Mutating a nanobody against IsdG

Target, the heme-degrading monooxygenase IsdG from Bacillota: MFIETKKFTVKKGYAENIINKFSRPRNEDDTNERKKPQGLIDVTIMQKLRKEEHEEVIVMFRWESQEDHKNFKLSDAHKEGHKNKGEKPDFIINVSVDMYDVKHINM

Starting nanobody, numbered sequentially along the chain: QVQLQESGGGLVQPGGSLRLSCAASGTSVGENAMGWYRQAPGKERELVASITAFGMIDYAESVEGRFTISRDNVKNTLYLQMNSLKPEDTAMYYCRDELYGSWGQGTQVTVSS

A model of the two together, with the target as the first chain:
């Protein structure tokens, strides 16, 4: 099991923007299957509860394997043949990306 | 400043096809979550198709198998290919940037014989 985390530090009031960016919107009455990339287990979006000057949101991607994550990234990069130089949102103070090899799960 | 401009709507017969375009500035179509929404007269705006910041695609049940969302990062443009159109697809179609919550002005799609 392989985990990628993206930690966003944002200006006060902007955590919802990050949550919306990574959420999968859905009509209330829809029941059709929601497709996901091969090997993606789930995506968890978490906001830090401690009130501070800035807000923090973690987006956690769980993969069955690092190879599944790599294959997904290669497919996504292939579709992005040229970079778009859009401006970074000014409400994003910092983005930290970490990757973990899951060694053990107690059940 | 985010600006979104939809185009490609029109009048089409049942069973026909249209391709909608959403030209964007002030946001990156390839890096941000984007969506197509529609609103028929007297109804609430509903999701049609979305693509997340990490590239996952979702369709409304009513359009799955008939519509395809895509993007062109060179043109910074979002697309909606609409096939096998039905009268129920008649609506104003809107492009949205999910990060900023910005909307386009909309393009009308009318499916009638």

All structures and binding changes described here are a computational model's predictions, not experimental observations.

1. Q: In the nanobody's CDR3, E98 grazes target N20 and K21, while L99 lies against target N17, K21 and F91 and hydrogen-bonds to N17 through its backbone. What does E98->S + L99->W do? A: Predicted affinity falls sharply, and the starting design remains the parent sequence. No reliable binding arrangement emerges. Tryptophan may be too bulky here, but its effect cannot be separated from the loss of glutamate.

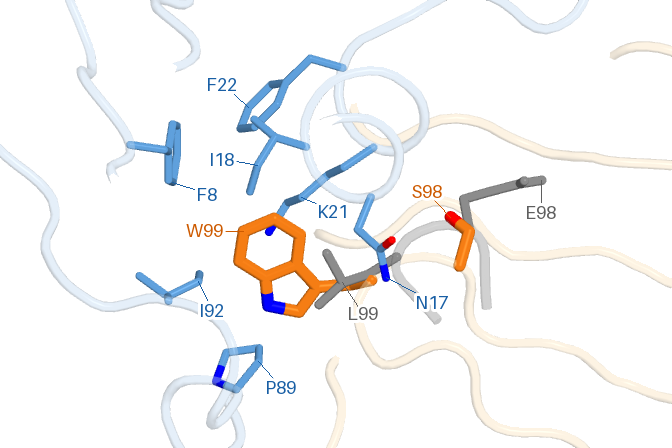
L99->W and E98->S near target N17, I18 and K21, with old side chains in gray, new ones in orange and target residues in blue. Throughout, dashed lines are the polar contacts of just the one model drawn; the description keeps to bonds found in a majority of the models.

2. Q: In CDR2, F54 contacts target F22, V43 and F61, and the backbone of Y59 hydrogen-bonds to target N32. How does F54->I + Y59->P fare? A: Predicted binding is improved, and this mutant becomes the parent sequence. I54 meets target F61 and F72, while P59 keeps the backbone bond. Isoleucine may fit this aromatic patch better, or proline may steady the backbone in a useful conformation.

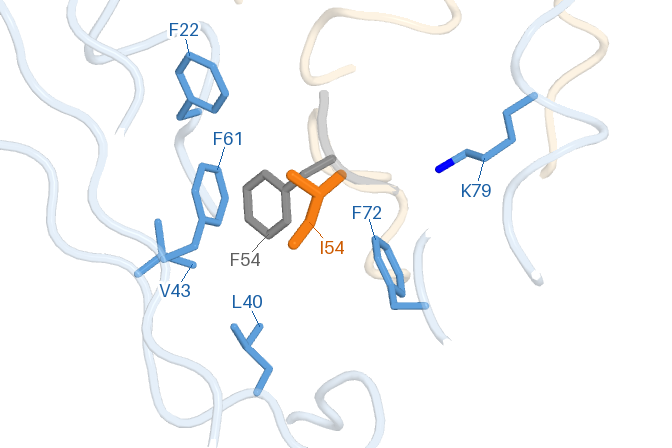
F54->I among target F22, V43, F61 and F72.

3. Q: S28 in CDR1 only brushes target G86, while L99 rests on target N17, K21 and F91. What follows from S28->Q + L99->F? A: There is a predicted gain, and both mutations are carried forward. F99 keeps leucine's contacts and adds target P89, whereas Q28 merely skims target N84 and E87. A flat ring covering more nonpolar surface is the likelier explanation, though neither mutation is tested alone.

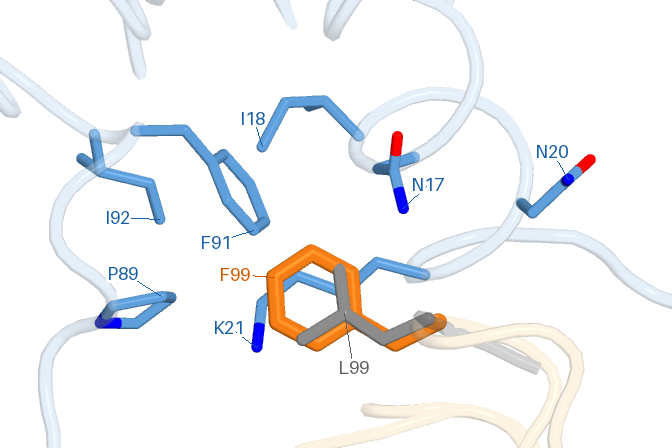
L99->F beside target N17, K21, P89 and F91.

4. Q: S50 in CDR2 sits against target P25, and Y100 in CDR3 now lightly touches target N17, P89 and F91. What is expected of S50->D + Y100->V? A: The pair is predicted to diminish binding greatly, so the parent sequence stays. The mutant cannot be placed on the target with confidence. Aspartate may be costly to bury against proline, which offers no compensating charge, and valine also removes an aromatic ring from the interface's edge.

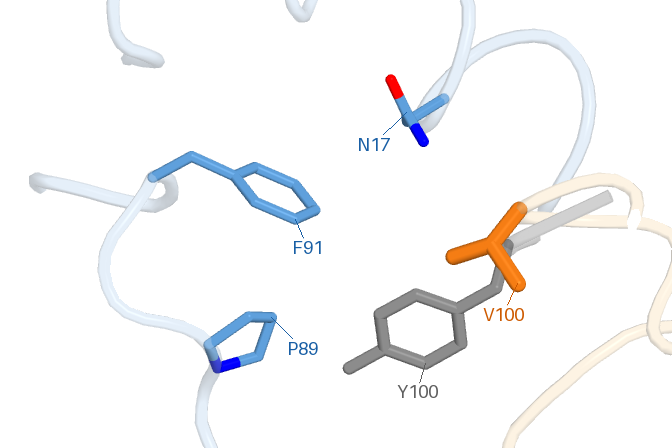
Y100->V overlaid on the parent's pose, near target N17, P89 and F91.

5. Q: Nanobody Q28 skims target N84 and E87, and nanobody E98 grazes target N20, S23 and P25. How does Q28->D + E98->M compare? A: Predicted binding is reduced, and neither mutation is kept. M98 settles against target P25 and D28 stays peripheral, but nanobody A33 trades its backbone hydrogen bond with target K21 for simple packing. That change, with lost contacts to target R26 and K36, may outweigh what methionine adds.

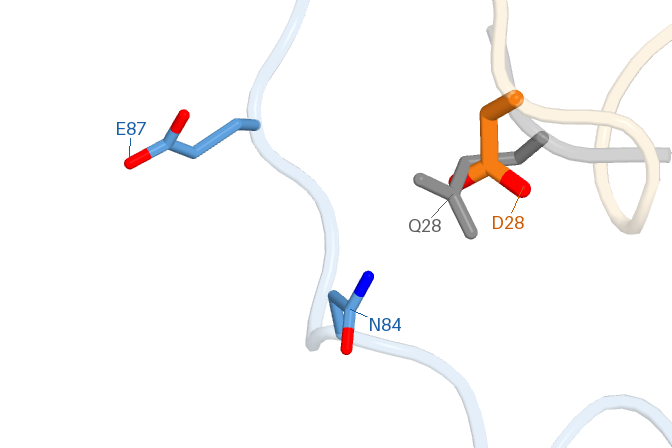
Q28->D near target N84 and E87.

6. Q: Nanobody Q28 lies at the rim by target N84 and E87, while I54 in CDR2 contacts target F61 and F72. What happens with Q28->N + I54->L? A: Predicted affinity falls, leaving the parent sequence in place. L54 retains F61 but loses F72, and N28 only brushes E87. The backbone bond between nanobody A33 and target K21 also disappears. Since leucine and isoleucine are similarly hydrophobic, side-chain shape may matter here.

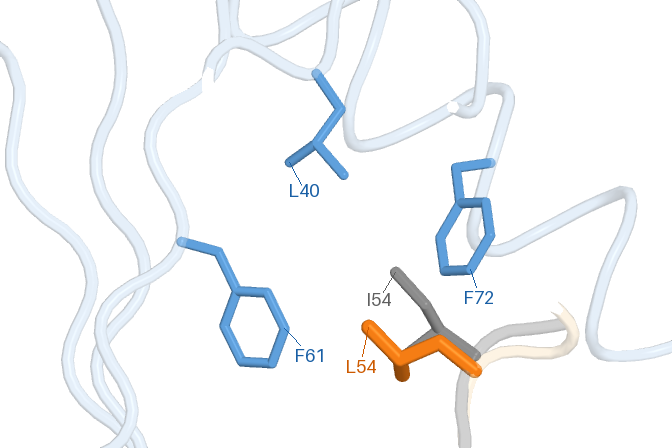
I54->L beside target L40, F61 and F72.

7. Q: In CDR2, A53 touches target F22, and D58 forms salt bridges with target R24 and R34. What does A53->L + D58->T bring? A: It brings a predicted loss and is set aside. L53 still touches F22, and T58 hydrogen-bonds to R24, but the salt bridges are gone. Nanobody M56 also leaves target P37 and L40. A neutral hydroxyl probably serves this arginine-bearing loop less well than a carboxylate.

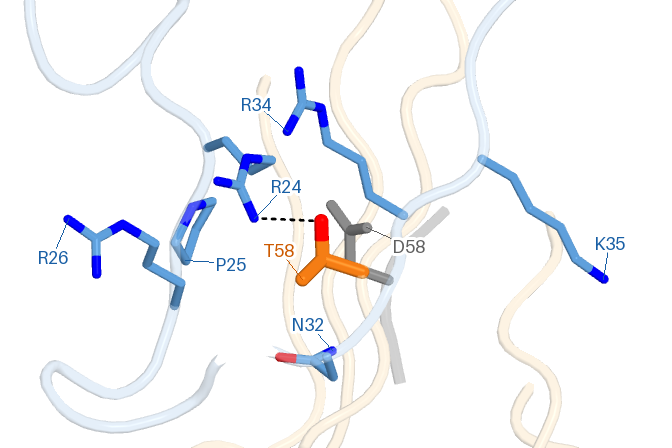
D58->T beside target R24, R26 and R34.

8. Q: The backbone of E31 in CDR1 hydrogen-bonds to target K21, and F99 in CDR3 covers target N17, K21, P89 and F91. How does E31->K + F99->W fare? A: Predicted binding is strongly reduced, and the mutant is dropped. There is no dependable model of its contacts. The larger ring may crowd the site, and a lysine near target K21 could add repulsion.

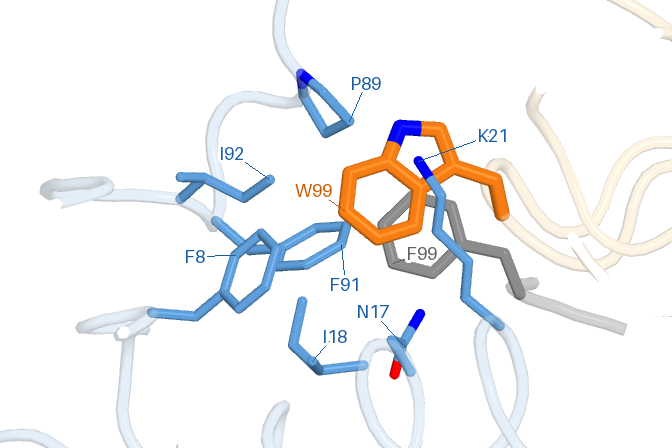
F99->W among target N17, K21, P89 and F91.

9. Q: Nanobody A53 meets target F22, and nanobody F99 lies against target N17, K21, P89 and F91. What is the effect of A53->Q + F99->D? A: The predicted loss is large, and the parent sequence stands. No convincing complex is found. Both mutations put polar groups against largely nonpolar surfaces, where shedding water would probably be costly, especially for aspartate.

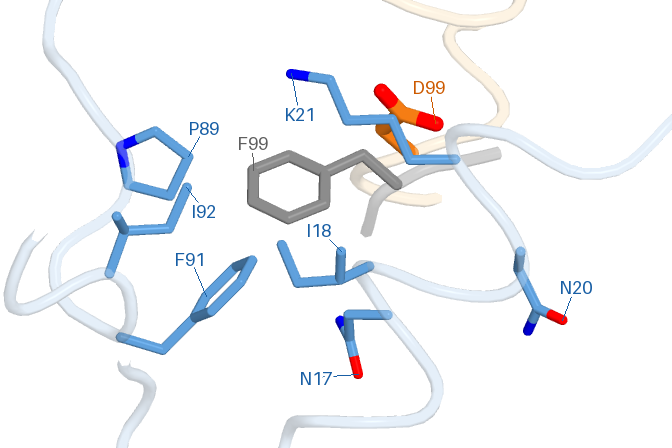
F99->D near target N17, K21, P89 and F91.

10. Q: In CDR2, S50 contacts target P25, while D58 pairs with target R24 and R34. Where does S50->T + D58->Q lead? A: Predicted affinity falls steeply, and the mutations are discarded. The binding geometry is too uncertain to read. Glutamine removes the charge that complements the arginines, and threonine's extra methyl group may fit poorly beside P25; either could contribute.

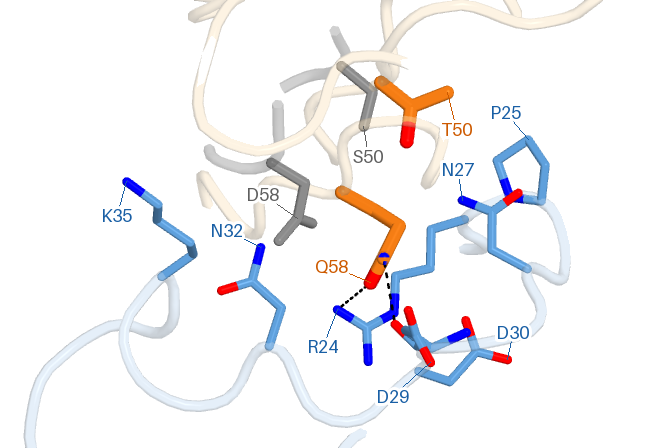
D58->Q and S50->T near target R24, P25 and N27.

11. Q: Nanobody N32 hydrogen-bonds to target K21, and nanobody I54 rests on target F61 and F72. What does N32->D + I54->H do? A: It is predicted to diminish binding and is not adopted. D32 forms a salt bridge with K21, and H54 adds target W63, but contacts from nanobody A53 to target F22 and from nanobody M56 to target P37 vanish. The new interactions may not repay the cost of burying more polar groups.

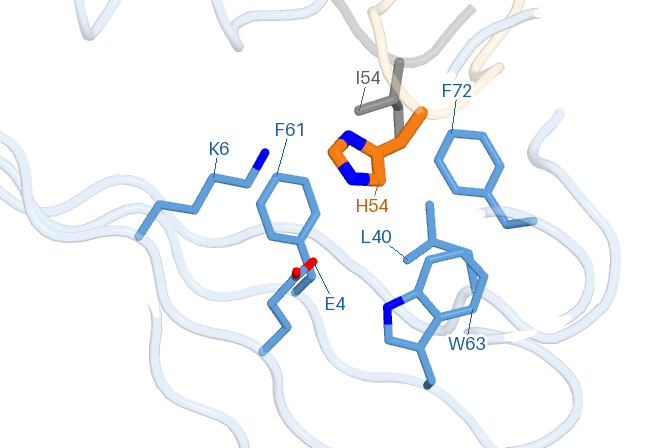
I54->H among target F61, W63 and F72.

12. Q: T52 in CDR2 leans on target R24, and F99 in CDR3 spans target N17, K21, P89 and F91. How does T52->V + F99->S compare? A: Predicted binding is greatly reduced, so the parent sequence is retained. The mutant has no trustworthy placement. Serine is probably too small and polar to replace the ring, although valine's lack of a hydroxyl could also matter.

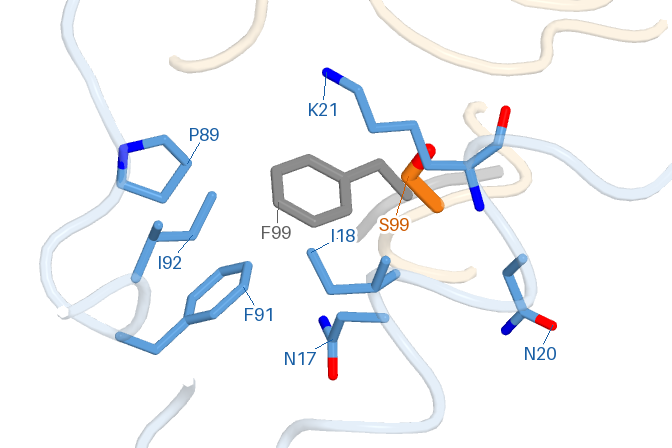
F99->S beside target N17, K21, P89 and F91.

13. Q: In CDR1, G30 makes no lasting target contact, and E31 bonds through its backbone to target K21. What comes of G30->W + E31->Q? A: Predicted affinity falls, and the pair is left behind. W30 finds no stable partner, and Q31 keeps the backbone bond. Nanobody A33 loses its backbone bond to K21, and contacts with target F22 and R26 are lost. Replacing a flexible glycine may shift the loop.

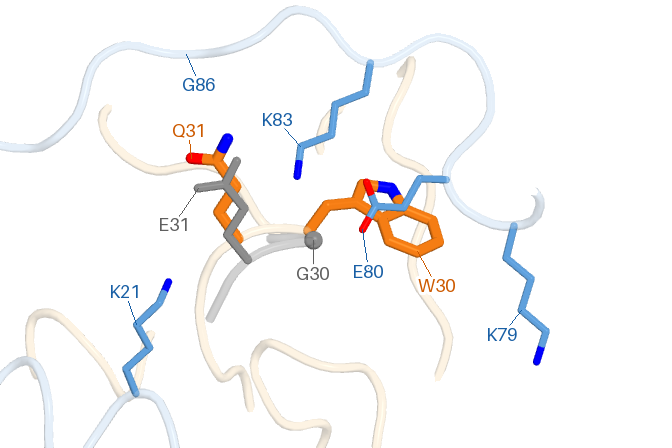
E31->Q and G30->W near target K21, K79 and E80.

14. Q: Nanobody S50 adjoins target P25, and nanobody F99 contacts target N17, K21, P89 and F91. What is expected of S50->N + F99->Q? A: A large predicted loss rules this mutant out. N50 still touches P25. Q99 keeps the backbone bond to N17 and hydrogen-bonds to K21, but gives up P89 and F91, while nanobody N32 and A33 lose their bonds to K21. The new polar contact seems a poor exchange for the ring's packing, though N50 may share the blame.

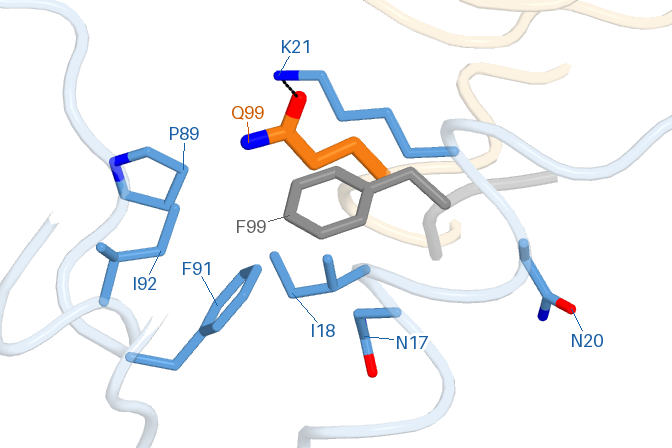
F99->Q among target N17, K21, P89 and F91.

15. Q: Nanobody N32 hydrogen-bonds to target K21, and nanobody S50 sits against target P25. What happens with N32->F + S50->A? A: The mutations are predicted to diminish binding severely and are not kept. F32 and A50 touch the same partners, but neither side chain can hydrogen-bond. Nanobody A33 also loses its backbone bond to K21. Nonpolar contact alone appears insufficient at one or both positions.

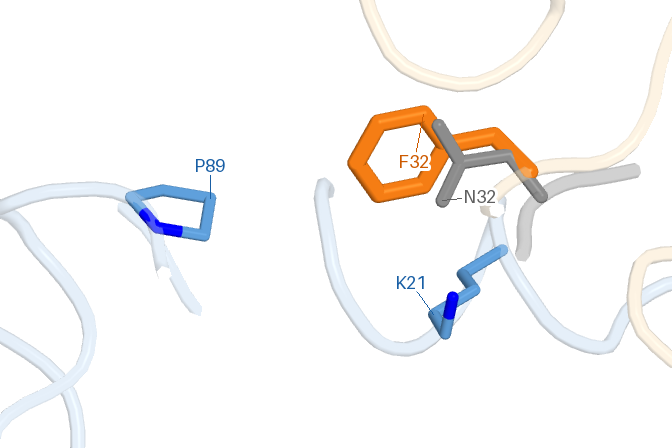
N32->F beside target K21 and P89.

16. Q: A53 in CDR2 contacts target F22, and Y100 in CDR3 brushes target N17, P89 and F91. How does A53->Y + Y100->V fare? A: Predicted binding is reduced, and the parent sequence stays. Y53 adds target K6 and F61, V100 grazes only N17, and nanobody M56 loses target P37. The contacts do not clearly explain the result. Because Y100->V also appears in mutant 4, the larger loss there hints that S50->D is harmful.

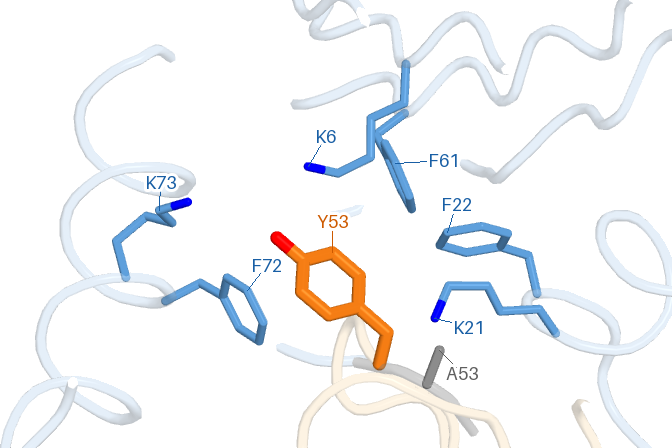
A53->Y among target K6, F22 and F61.

17. Q: Nanobody A53 rests on target F22, and nanobody F99 on target N17, K21, P89 and F91. What does A53->E + F99->W do? A: Predicted affinity falls sharply, and the mutant is rejected. No credible bound arrangement emerges. Tryptophan at 99 has now accompanied a large loss with three different partner mutations, suggesting that it is too big. A charge beside F22 may add to the penalty.

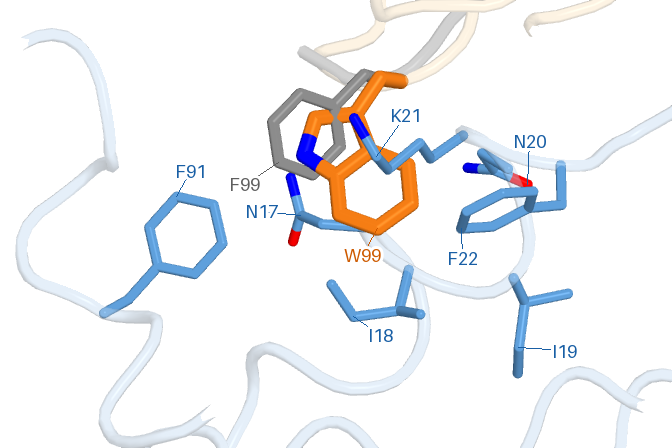
F99->W overlaid on the parent's pose, near target N17, K21 and F91.

18. Q: M56 in CDR2 lies along target R24, K36, P37 and L40, while E98 in CDR3 grazes target N20, S23 and P25. What follows from M56->E + E98->Y? A: Predicted affinity rises, and this mutant becomes the parent sequence. E56 keeps L40 and forms a salt bridge with target R34, replacing the one from nanobody D58, while Y98 rests on P25. Nanobody S50 and I57 gain hydrogen bonds to the backbones of target P25 and K35, respectively, and nanobody I54 reaches target W63. Charge pairing and ring packing may both help, though M98 also reaches P25 in mutant 5 without a net gain.

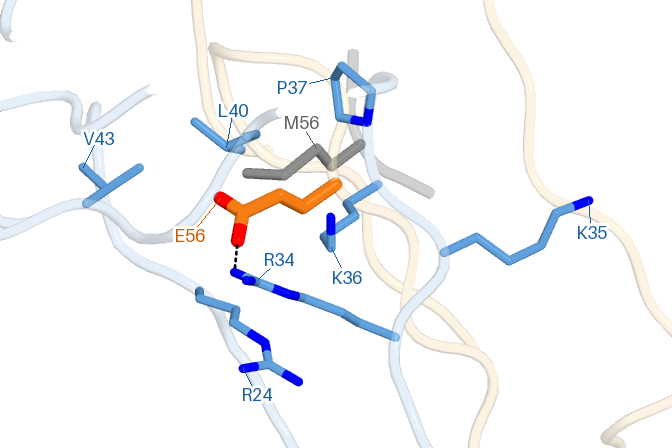
M56->E beside target R24, R34, K36 and L40.

Mutant 18 is the best design overall, with predicted binding greatly improved over the start. It carries S28->Q + F54->I + M56->E + Y59->P + E98->Y + L99->F.

Final nanobody: QVQLQESGGGLVQPGGSLRLSCAASGTQVGENAMGWYRQAPGKERELVASITAIGEIDPAESVEGRFTISRDNVKNTLYLQMNSLKPEDTAMYYCRDYFYGSWGQGTQVTVSS

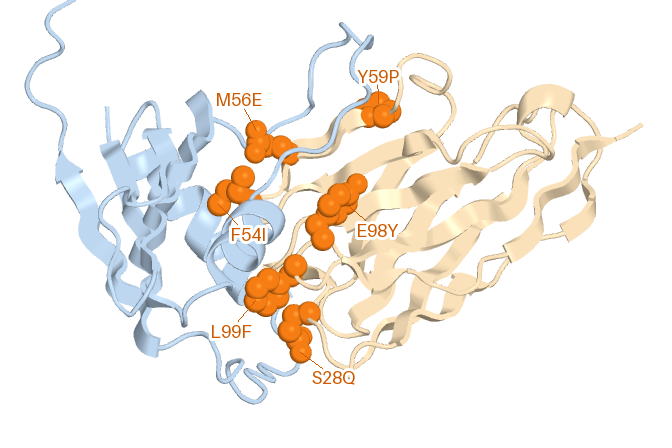
The whole final complex, with the target in pale blue, the nanobody in pale orange and side chains that differ from the start as orange spheres.

Because the mutations come in pairs, preferences at single positions are inferences. The predictions favor two well-fitted hydrophobic anchors on the nanobody: phenylalanine at 99, against target N17, K21, P89 and F91, and isoleucine at 54, against target F61, W63 and F72. They also favor acidic side chains at 56 and 58, facing target R24, R26 and R34. Beside target P25, the preferred combination is a small, hydrogen-bonding serine at 50 and tyrosine at 98, while alanine at 53 suits target F22.

Hydrogen bonds complete the modelled interface. Nanobody E31, N32 and A33 hold target K21, and nanobody L47, P59, E61 and E64 engage the target loop from N27 to N32. The predictions argue against tryptophan or polar residues at 99, replacing serine at 50, enlarging 53, neutralizing 58, and mutations that disturb the bonds between CDR1 and target K21.